User: The target is Stage 0 sporulation protein A homolog, from bacteria, and the binder is a nanobody. Each chain is numbered in sequence.
Target sequence: MKNGPTSLIIIVEDSPEDFDTTLRAFKKAGMKNNILRFEMGDECLDYLMGRGEYEGKRNELPGLIMLDLNLPGTGGKDVLKIIKSDVNLKKIPVVVLTTSNDLRDIENCYQLGANSYIQKPVSFEGFTLAIKKLKEYWFEIAILPTQG
Starting nanobody: DVQLVESGGGLVQPGGSLRLSCAASGRISSSDILGWFRQAPGKEREFVVAIRRTVIRYDAVSLEGRFTISRDNAKNTVYLQINSLRPEDTAVYYCASENPYKSAHSTDPEDYEYWGQGTLVTVSS

The predicted pose of the binder on its target:
């Protein structure tokens, strides 16, 4: 795998506190990817699908989506379902990172096509470890499809 | 018909903080993408962070968490809070608005149409 430009990561997270923790964990894990953060699932979908205020624009598709289930408006499971139902978007890995450890949420997300389901660690050290392992797998080991 | 005026730069000690402001006038709203770039002496202009409504694009520089972007729609002003300042943050900081017909949330200066004059941030050693 060749060194290429920095791959974009989309993070869909409405909590300022959880997003700040994620950013600090990215820094500690040595992540250098660009981040595009959405607080709302609807805005994320509009960006990905070229809808609304994104119509007619050349939008950079992400190499990975980190998705919280607990979003205002369109919930995270609906966002996941829409992404994985779209022929152009379904190739993008979606990692669910959420507080829920409900077995039904886990099973539903995998049935909807989630690539991973991770319960948010309660500690900063846990967050950092999770981010480091995500970095190692998705950006150093996995071979990702080319974005079109 | 868009003008961007930066302010808030100055000389600070390492570890200090500054809040930069970008006052926008003309046809610009919260639906437009406003970004911060910086240019250190002898270096190329580099992307820092950009915002549209609540959607934020971060780069490796802003990912460190020392940079916070915010917007005051009533004043049509975008802010960049820079904390824990380091000598390598010394640069002219520019506010810019993205060309709405090219791309969304681009980090490429060529996709930005209007630029401010810049505000100098100097971090002493």
The structures and every effect on binding here are computed by a structure prediction model, not measured. Taking the start as the working design, what does S103P, in CDR3, do?

Expert: Predicted binding is improved, and P103 is carried forward. S103 only grazes the target's R58, and P103 does little more, touching R58 and N59 lightly. The clearer gain is next door, where the backbone of the binder's K102 now hydrogen-bonds to the target's K57. Proline is stiffer than serine, so it may steady the loop.

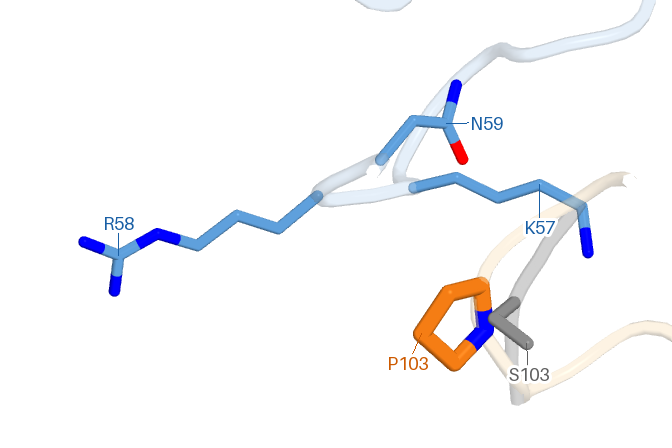
Close-up of S103P near the target's K57, R58 and N59, with the old side chain in gray, the new one in orange and the target's residues in blue. Each close-up shows one of several predicted models, with close polar atoms joined by dashes; some don't hold up in repeat predictions, and the text doesn't count them.

User: Next is H105N, also in CDR3. How does that candidate fare?

Expert: Predicted binding is strongly reduced, so H105 stays. The histidine packs against the target's L36, Y47 and Y54 and hydrogen-bonds to Y54, whereas N105 keeps only the L36 contact. A likely reason is that asparagine offers neither an aromatic ring for Y54 nor a greasy surface for L36.

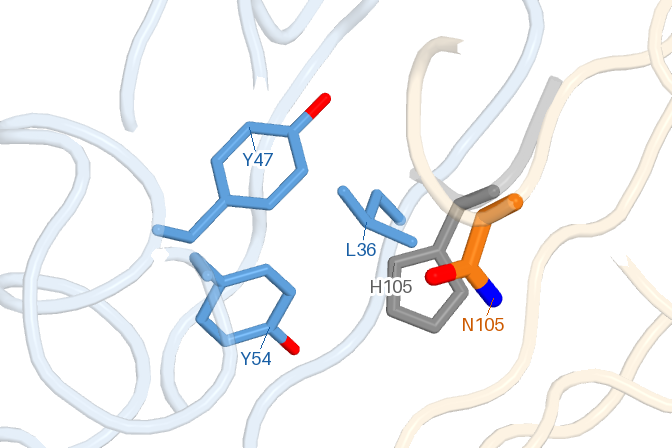
Close-up of H105N near the target's L36, Y47 and Y54.

User: What about T54V+K102N+A104G, one substitution in CDR2 and two in CDR3?

Expert: This candidate is rejected, with predicted binding strongly reduced. In the working design, T54 packs on the target's E39, the K102 backbone hydrogen-bonds to K57, and A104 packs on Y54 while its backbone bonds to N59. The model finds no dependable placement for the new candidate, so there are no new contacts to compare. Glycine does give up the methyl group that rests on Y54, which may contribute, but the three effects can't be separated.

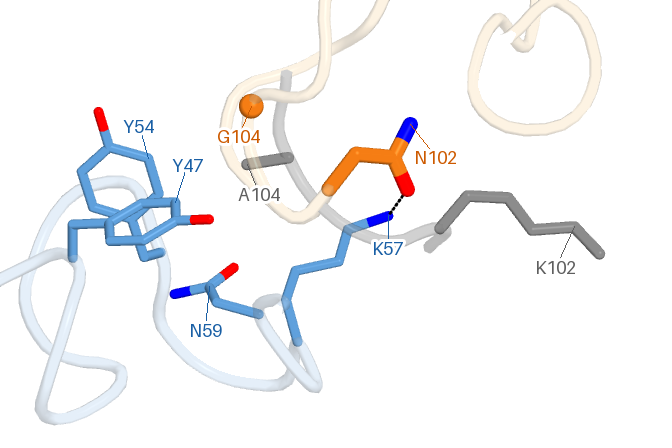
Close-up of A104G and K102N near the target's Y47, Y54, K57 and N59.

User: And R52M+T54K+V55M, all in CDR2?

Expert: Again predicted binding is strongly reduced, and the working design stands. R52 lies along the target's E53 and Y54, T54 against E39, and V55 among L36, F38 and E43. None of these contacts can be traced in the candidate, whose modelled position is unreliable. One plausible cost is the loss of arginine's positive charge beside the acidic E53, though the other two substitutions may matter as much.

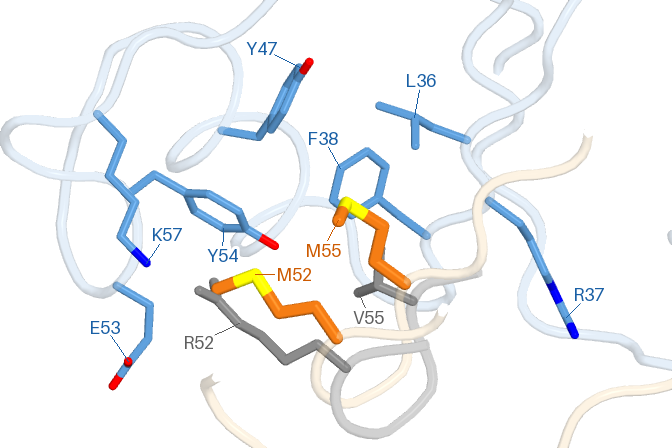
Close-up of V55M and R52M near the target's L36, R37, F38, Y47, E53, Y54 and K57.

User: I56L is a small change in the middle of CDR2. Does it matter?

Expert: It does: predicted binding is strongly reduced, and I56 is kept. The backbone hydrogen bonds between position 56 and the target's R37 survive. What disappears is nearby, where the binder's R57 no longer packs on or hydrogen-bonds to N34. Leucine is the same size as isoleucine but shaped differently, so the position may be sensitive to shape.

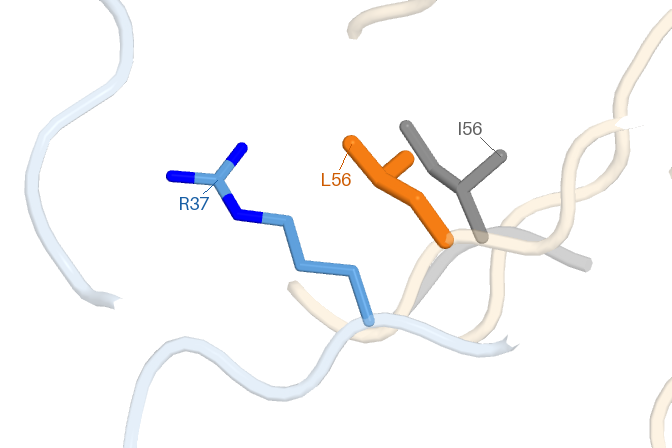
Close-up of I56L near the target's R37.

User: Now P100D+K102R+T107F, all in CDR3.

Expert: Predicted binding is strongly reduced, and none of the three is adopted. The backbones of P100 and K102 both lose their hydrogen bonds to the target's K57. F107 packs on N34, which T107 only brushes, while the binder's R57 loses its own packing and hydrogen bond there. The bulky phenylalanine may be displacing R57, but the trio can't be untangled.

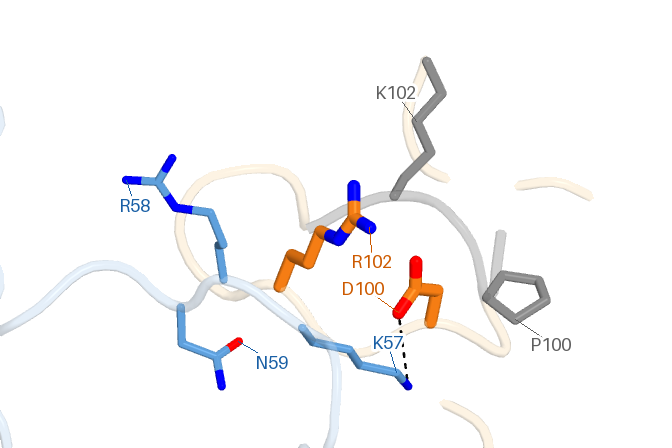
Close-up of K102R and P100D near the target's K57, R58 and N59, with the old binder laid onto the new pose.

User: How about I33T+K102G+H105L, with the first in CDR1 and the others in CDR3?

Expert: Here predicted binding is improved, and all three substitutions join the working design. Position 33 has no steady target contact before or after, and G102 keeps the backbone hydrogen bond to the target's K57. L105 gives up Y47 and Y54 but still packs on L36, a match of one greasy side chain with another that may help. Elsewhere, S31 gains a hydrogen bond to E53, and R53 gains a salt bridge with E43 and packing on E53. T54 loses E39, and V55 loses L36. No single substitution can claim the gain.

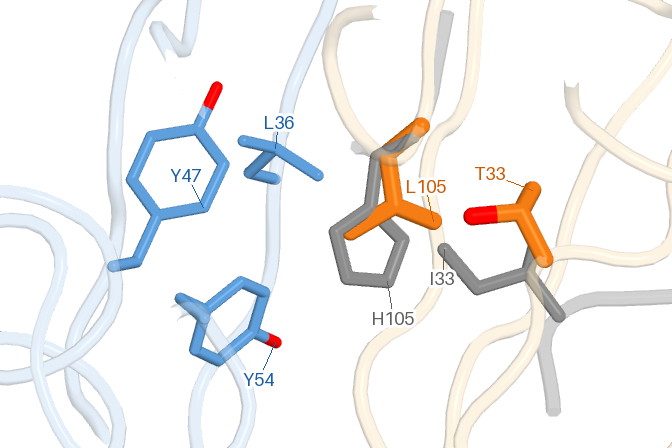
Close-up of H105L and I33T near the target's L36, Y47 and Y54.

User: From there, what happens with R52F+P100A+P103G?

Expert: Predicted binding is strongly reduced, so the working design is unchanged. The R52 side chain hydrogen-bonds to the backbone of the target's E53 and packs on Y54, despite having the like-charged K57 nearby. P100 supplies a backbone hydrogen bond to K57, and P103 lightly touches R58 and N59. The candidate has no trustworthy modelled placement. Phenylalanine can't replace arginine's charge or hydrogen bonding, which may be part of the problem.

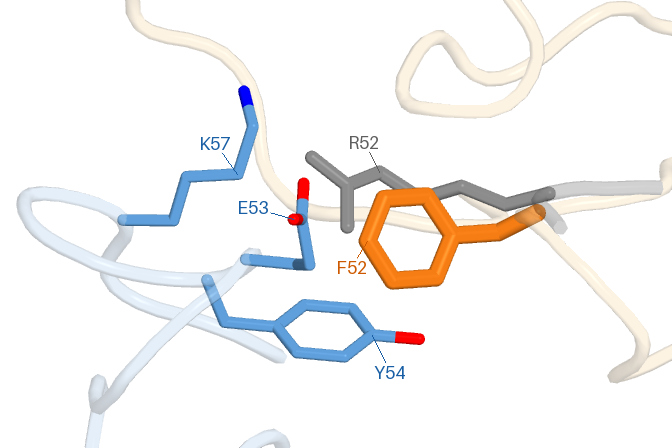
Close-up of R52F near the target's E53, Y54 and K57, with the variant laid onto the earlier design's pose.

User: Consider Y58K+D59E+G102Y, two at the end of CDR2 and one in CDR3.

Expert: This candidate is turned down too, its predicted binding strongly reduced. Y58 packs into a greasy patch of the target formed by F19, L23 and I35, and also shares backbone hydrogen bonding with I35. D59 barely meets N34, and G102 holds K57 through its backbone. No reliable contacts emerge afterwards. A charged lysine is probably a poor replacement for tyrosine's ring in that patch, though G102Y also adds bulk and could share the blame.

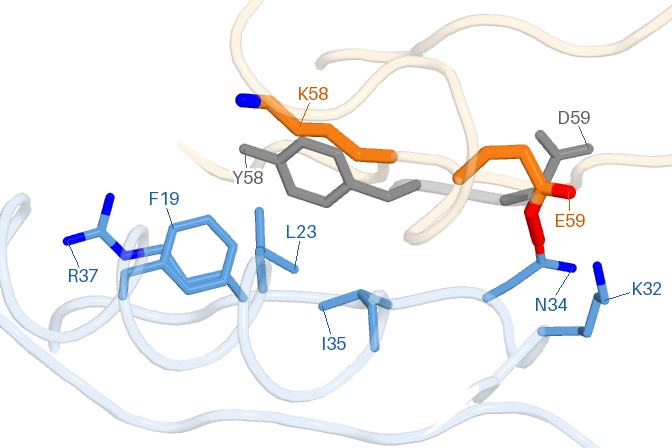
Close-up of Y58K and D59E near the target's F19, L23, K32, N34, I35 and R37.

User: The working design has changed since I56L was first tried. What does the same substitution do now?

Expert: Predicted binding is reduced, less severely than before, and I56 remains. The backbone pairing with the target's R37 again persists. This time R53 loses its salt bridge with E43, and Y58 no longer packs on I35. As before, the cost seems to be felt through the neighbors.

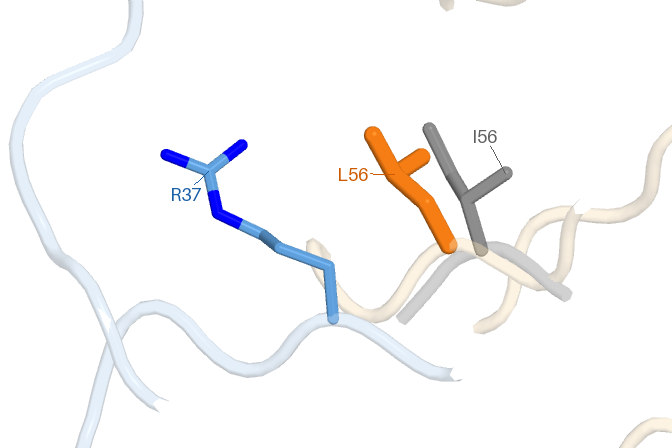
Close-up of I56L near the target's R37, on the updated working design.

User: What about S31Y+R52D+P103E, spread over all three CDRs?

Expert: Predicted binding is strongly reduced, and the candidate is dropped. Y31 packs on the target's E53 instead of hydrogen-bonding to it, and D52 hydrogen-bonds to Y54. A104 gains contacts with Y47 and R58, but R53 loses its packing on E53, and the backbones of P100 and G102 lose K57. Charge offers a likely reason: D52 brings a negative group to the area around E53, and E103 sits close to the like-charged E60.

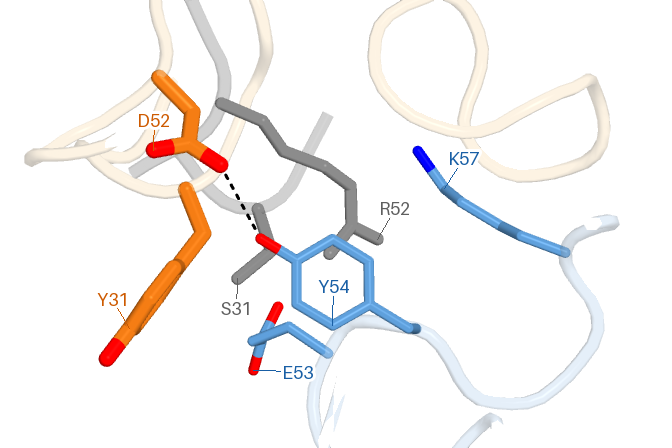
Close-up of R52D and S31Y near the target's E53, Y54 and K57.

User: And V55F+R57Y+P103D?

Expert: Strongly reduced predicted binding rules this one out. V55 packs on the target's F38. R57 reaches L8, N34 and L36, with a hydrogen bond to N34 and a salt bridge with E60. P103 makes only light contact with R58 and N59. The candidate can't be placed dependably, so the fate of these contacts is unknown. Phenylalanine is much larger than valine and may not fit, but that remains one possibility among three substitutions.

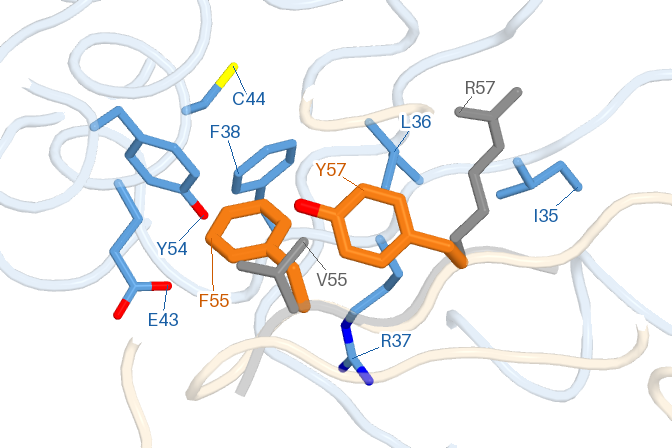
Close-up of V55F and R57Y near the target's I35, L36, R37, F38, E43, C44 and Y54, with the variant laid onto the earlier design's pose.

User: Try R57L+Y101K+D108K, the first in CDR2 and the others in CDR3.

Expert: Predicted binding is improved, and all three are carried forward. L57 packs only on the target's L36, giving up L8, N34 and the salt bridge with E60, while V55 regains L36. Neither lysine has a steady target contact. The contacts lost outnumber those gained, so they don't explain the result, and the credit can't be assigned to any one substitution.

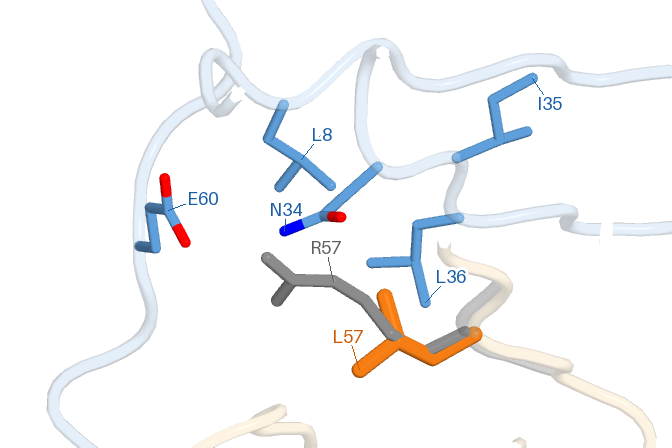
Close-up of R57L near the target's L8, N34, I35, L36 and E60.

User: Does R52M+N99W+K101W add anything?

Expert: No, predicted binding is reduced, and the working design holds. M52 still packs on the target's Y54 and now on E53, but the hydrogen bond to E53's backbone is gone. W99 loses its backbone hydrogen bond to K57, W101 only skims G56 and K57, E98 loses its salt bridge with K57, and G102 its backbone hydrogen bond there. Two large tryptophans may be pushing the loop off K57.

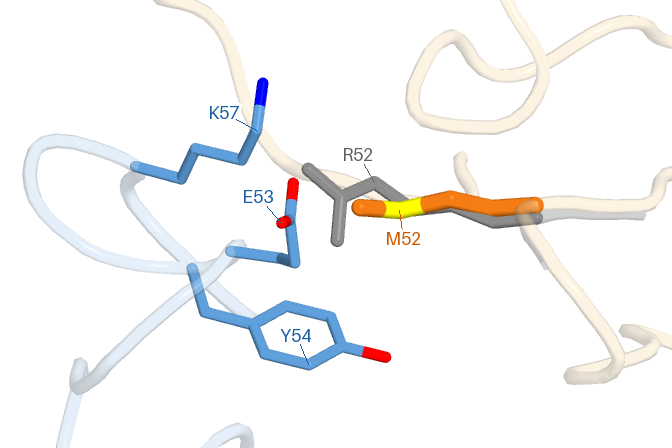
Close-up of R52M near the target's E53, Y54 and K57.

User: A104S is a single substitution in CDR3. Is it tolerated?

Expert: Not well: predicted binding is reduced, and A104 stays. S104 keeps the packing on the target's Y54 and K57 and the backbone hydrogen bond to N59. R52 even gains packing on E53, and L105 on Y47. The contacts don't explain the loss.

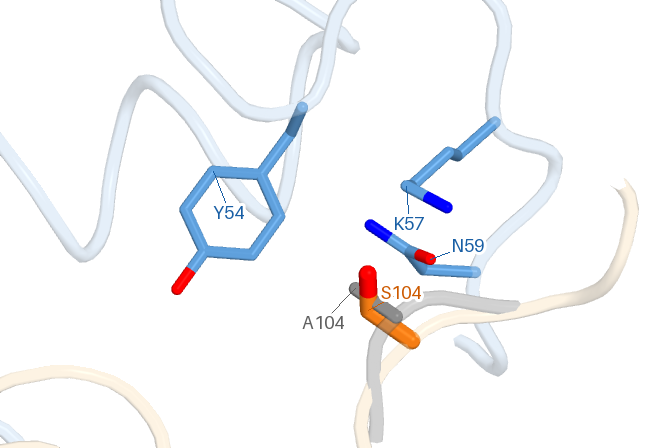
Close-up of A104S near the target's Y54, K57 and N59.

User: What does I56S do?

Expert: Predicted binding is reduced, so I56 is retained. The backbone hydrogen bonds with the target's R37 are still there, but Y58 loses its packing on I35, and E64 trades a backbone hydrogen bond to K27 for packing on it. Serine is smaller and more polar than isoleucine, which may unsettle this stretch.

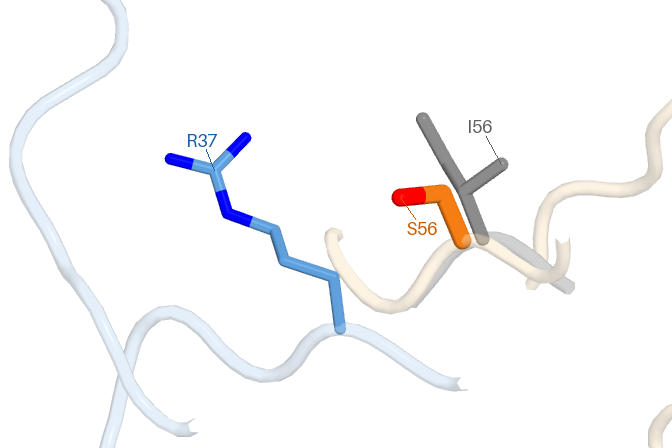
Close-up of I56S near the target's R37.

User: Which candidate is the overall best, then?

Expert: It is the one reached with R57L+Y101K+D108K, which also carries S103P, I33T, K102G and H105L. Its predicted binding is strongly improved over the start.
Best design: DVQLVESGGGLVQPGGSLRLSCAASGRISSSDTLGWFRQAPGKEREFVVAIRRTVILYDAVSLEGRFTISRDNAKNTVYLQINSLRPEDTAVYYCASENPKGPALSTKPEDYEYWGQGTLVTVSS

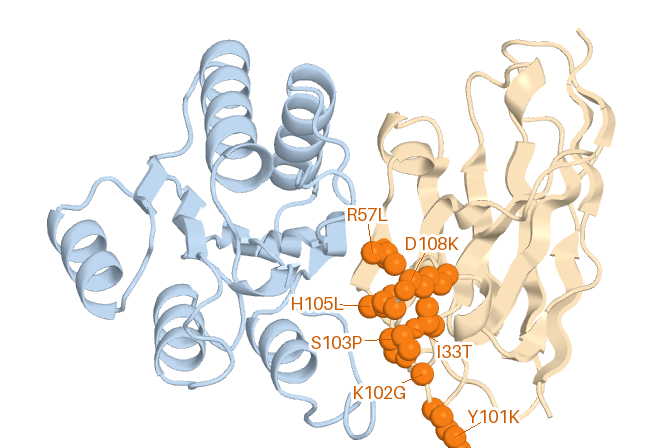
The whole complex, with the target in pale blue, the binder in pale orange and the side chains that differ from the start shown as orange spheres.

User: What does this target want from a binder?

Expert: The predictions favor a CDR2 that pairs with the target's exposed strand and a CDR3 that holds K57. In CDR2, I56 is best kept, since leucine and serine each reduce predicted binding on their own, even with the backbone pairing to R37 intact. Y58 supplies an aromatic ring for F19, L23 and I35, and lysine there appears only in a failed combination. V55 suits the space by L36, F38 and E43; the larger methionine and phenylalanine also fail only in company. Position 57 accepts arginine or, within an improved combination, leucine.

Near the acidic E53 and E43, arginines at 52 and 53 look well matched. Every candidate replacing R52, whether with methionine, phenylalanine or aspartate, does worse, though always alongside other changes. R53 is never substituted.

In CDR3, the backbones of N99, P100 and G102 hydrogen-bond to K57, and E98 adds a salt bridge. Candidates that lose several of these contacts do worse, so bulky or charged changes here are a risk. Proline at 103 improves on serine by itself. Alanine at 104 is preferred to serine. At 105, leucine or histidine can serve against L36, but asparagine should be avoided. Whether any of these designs really binds is still unknown.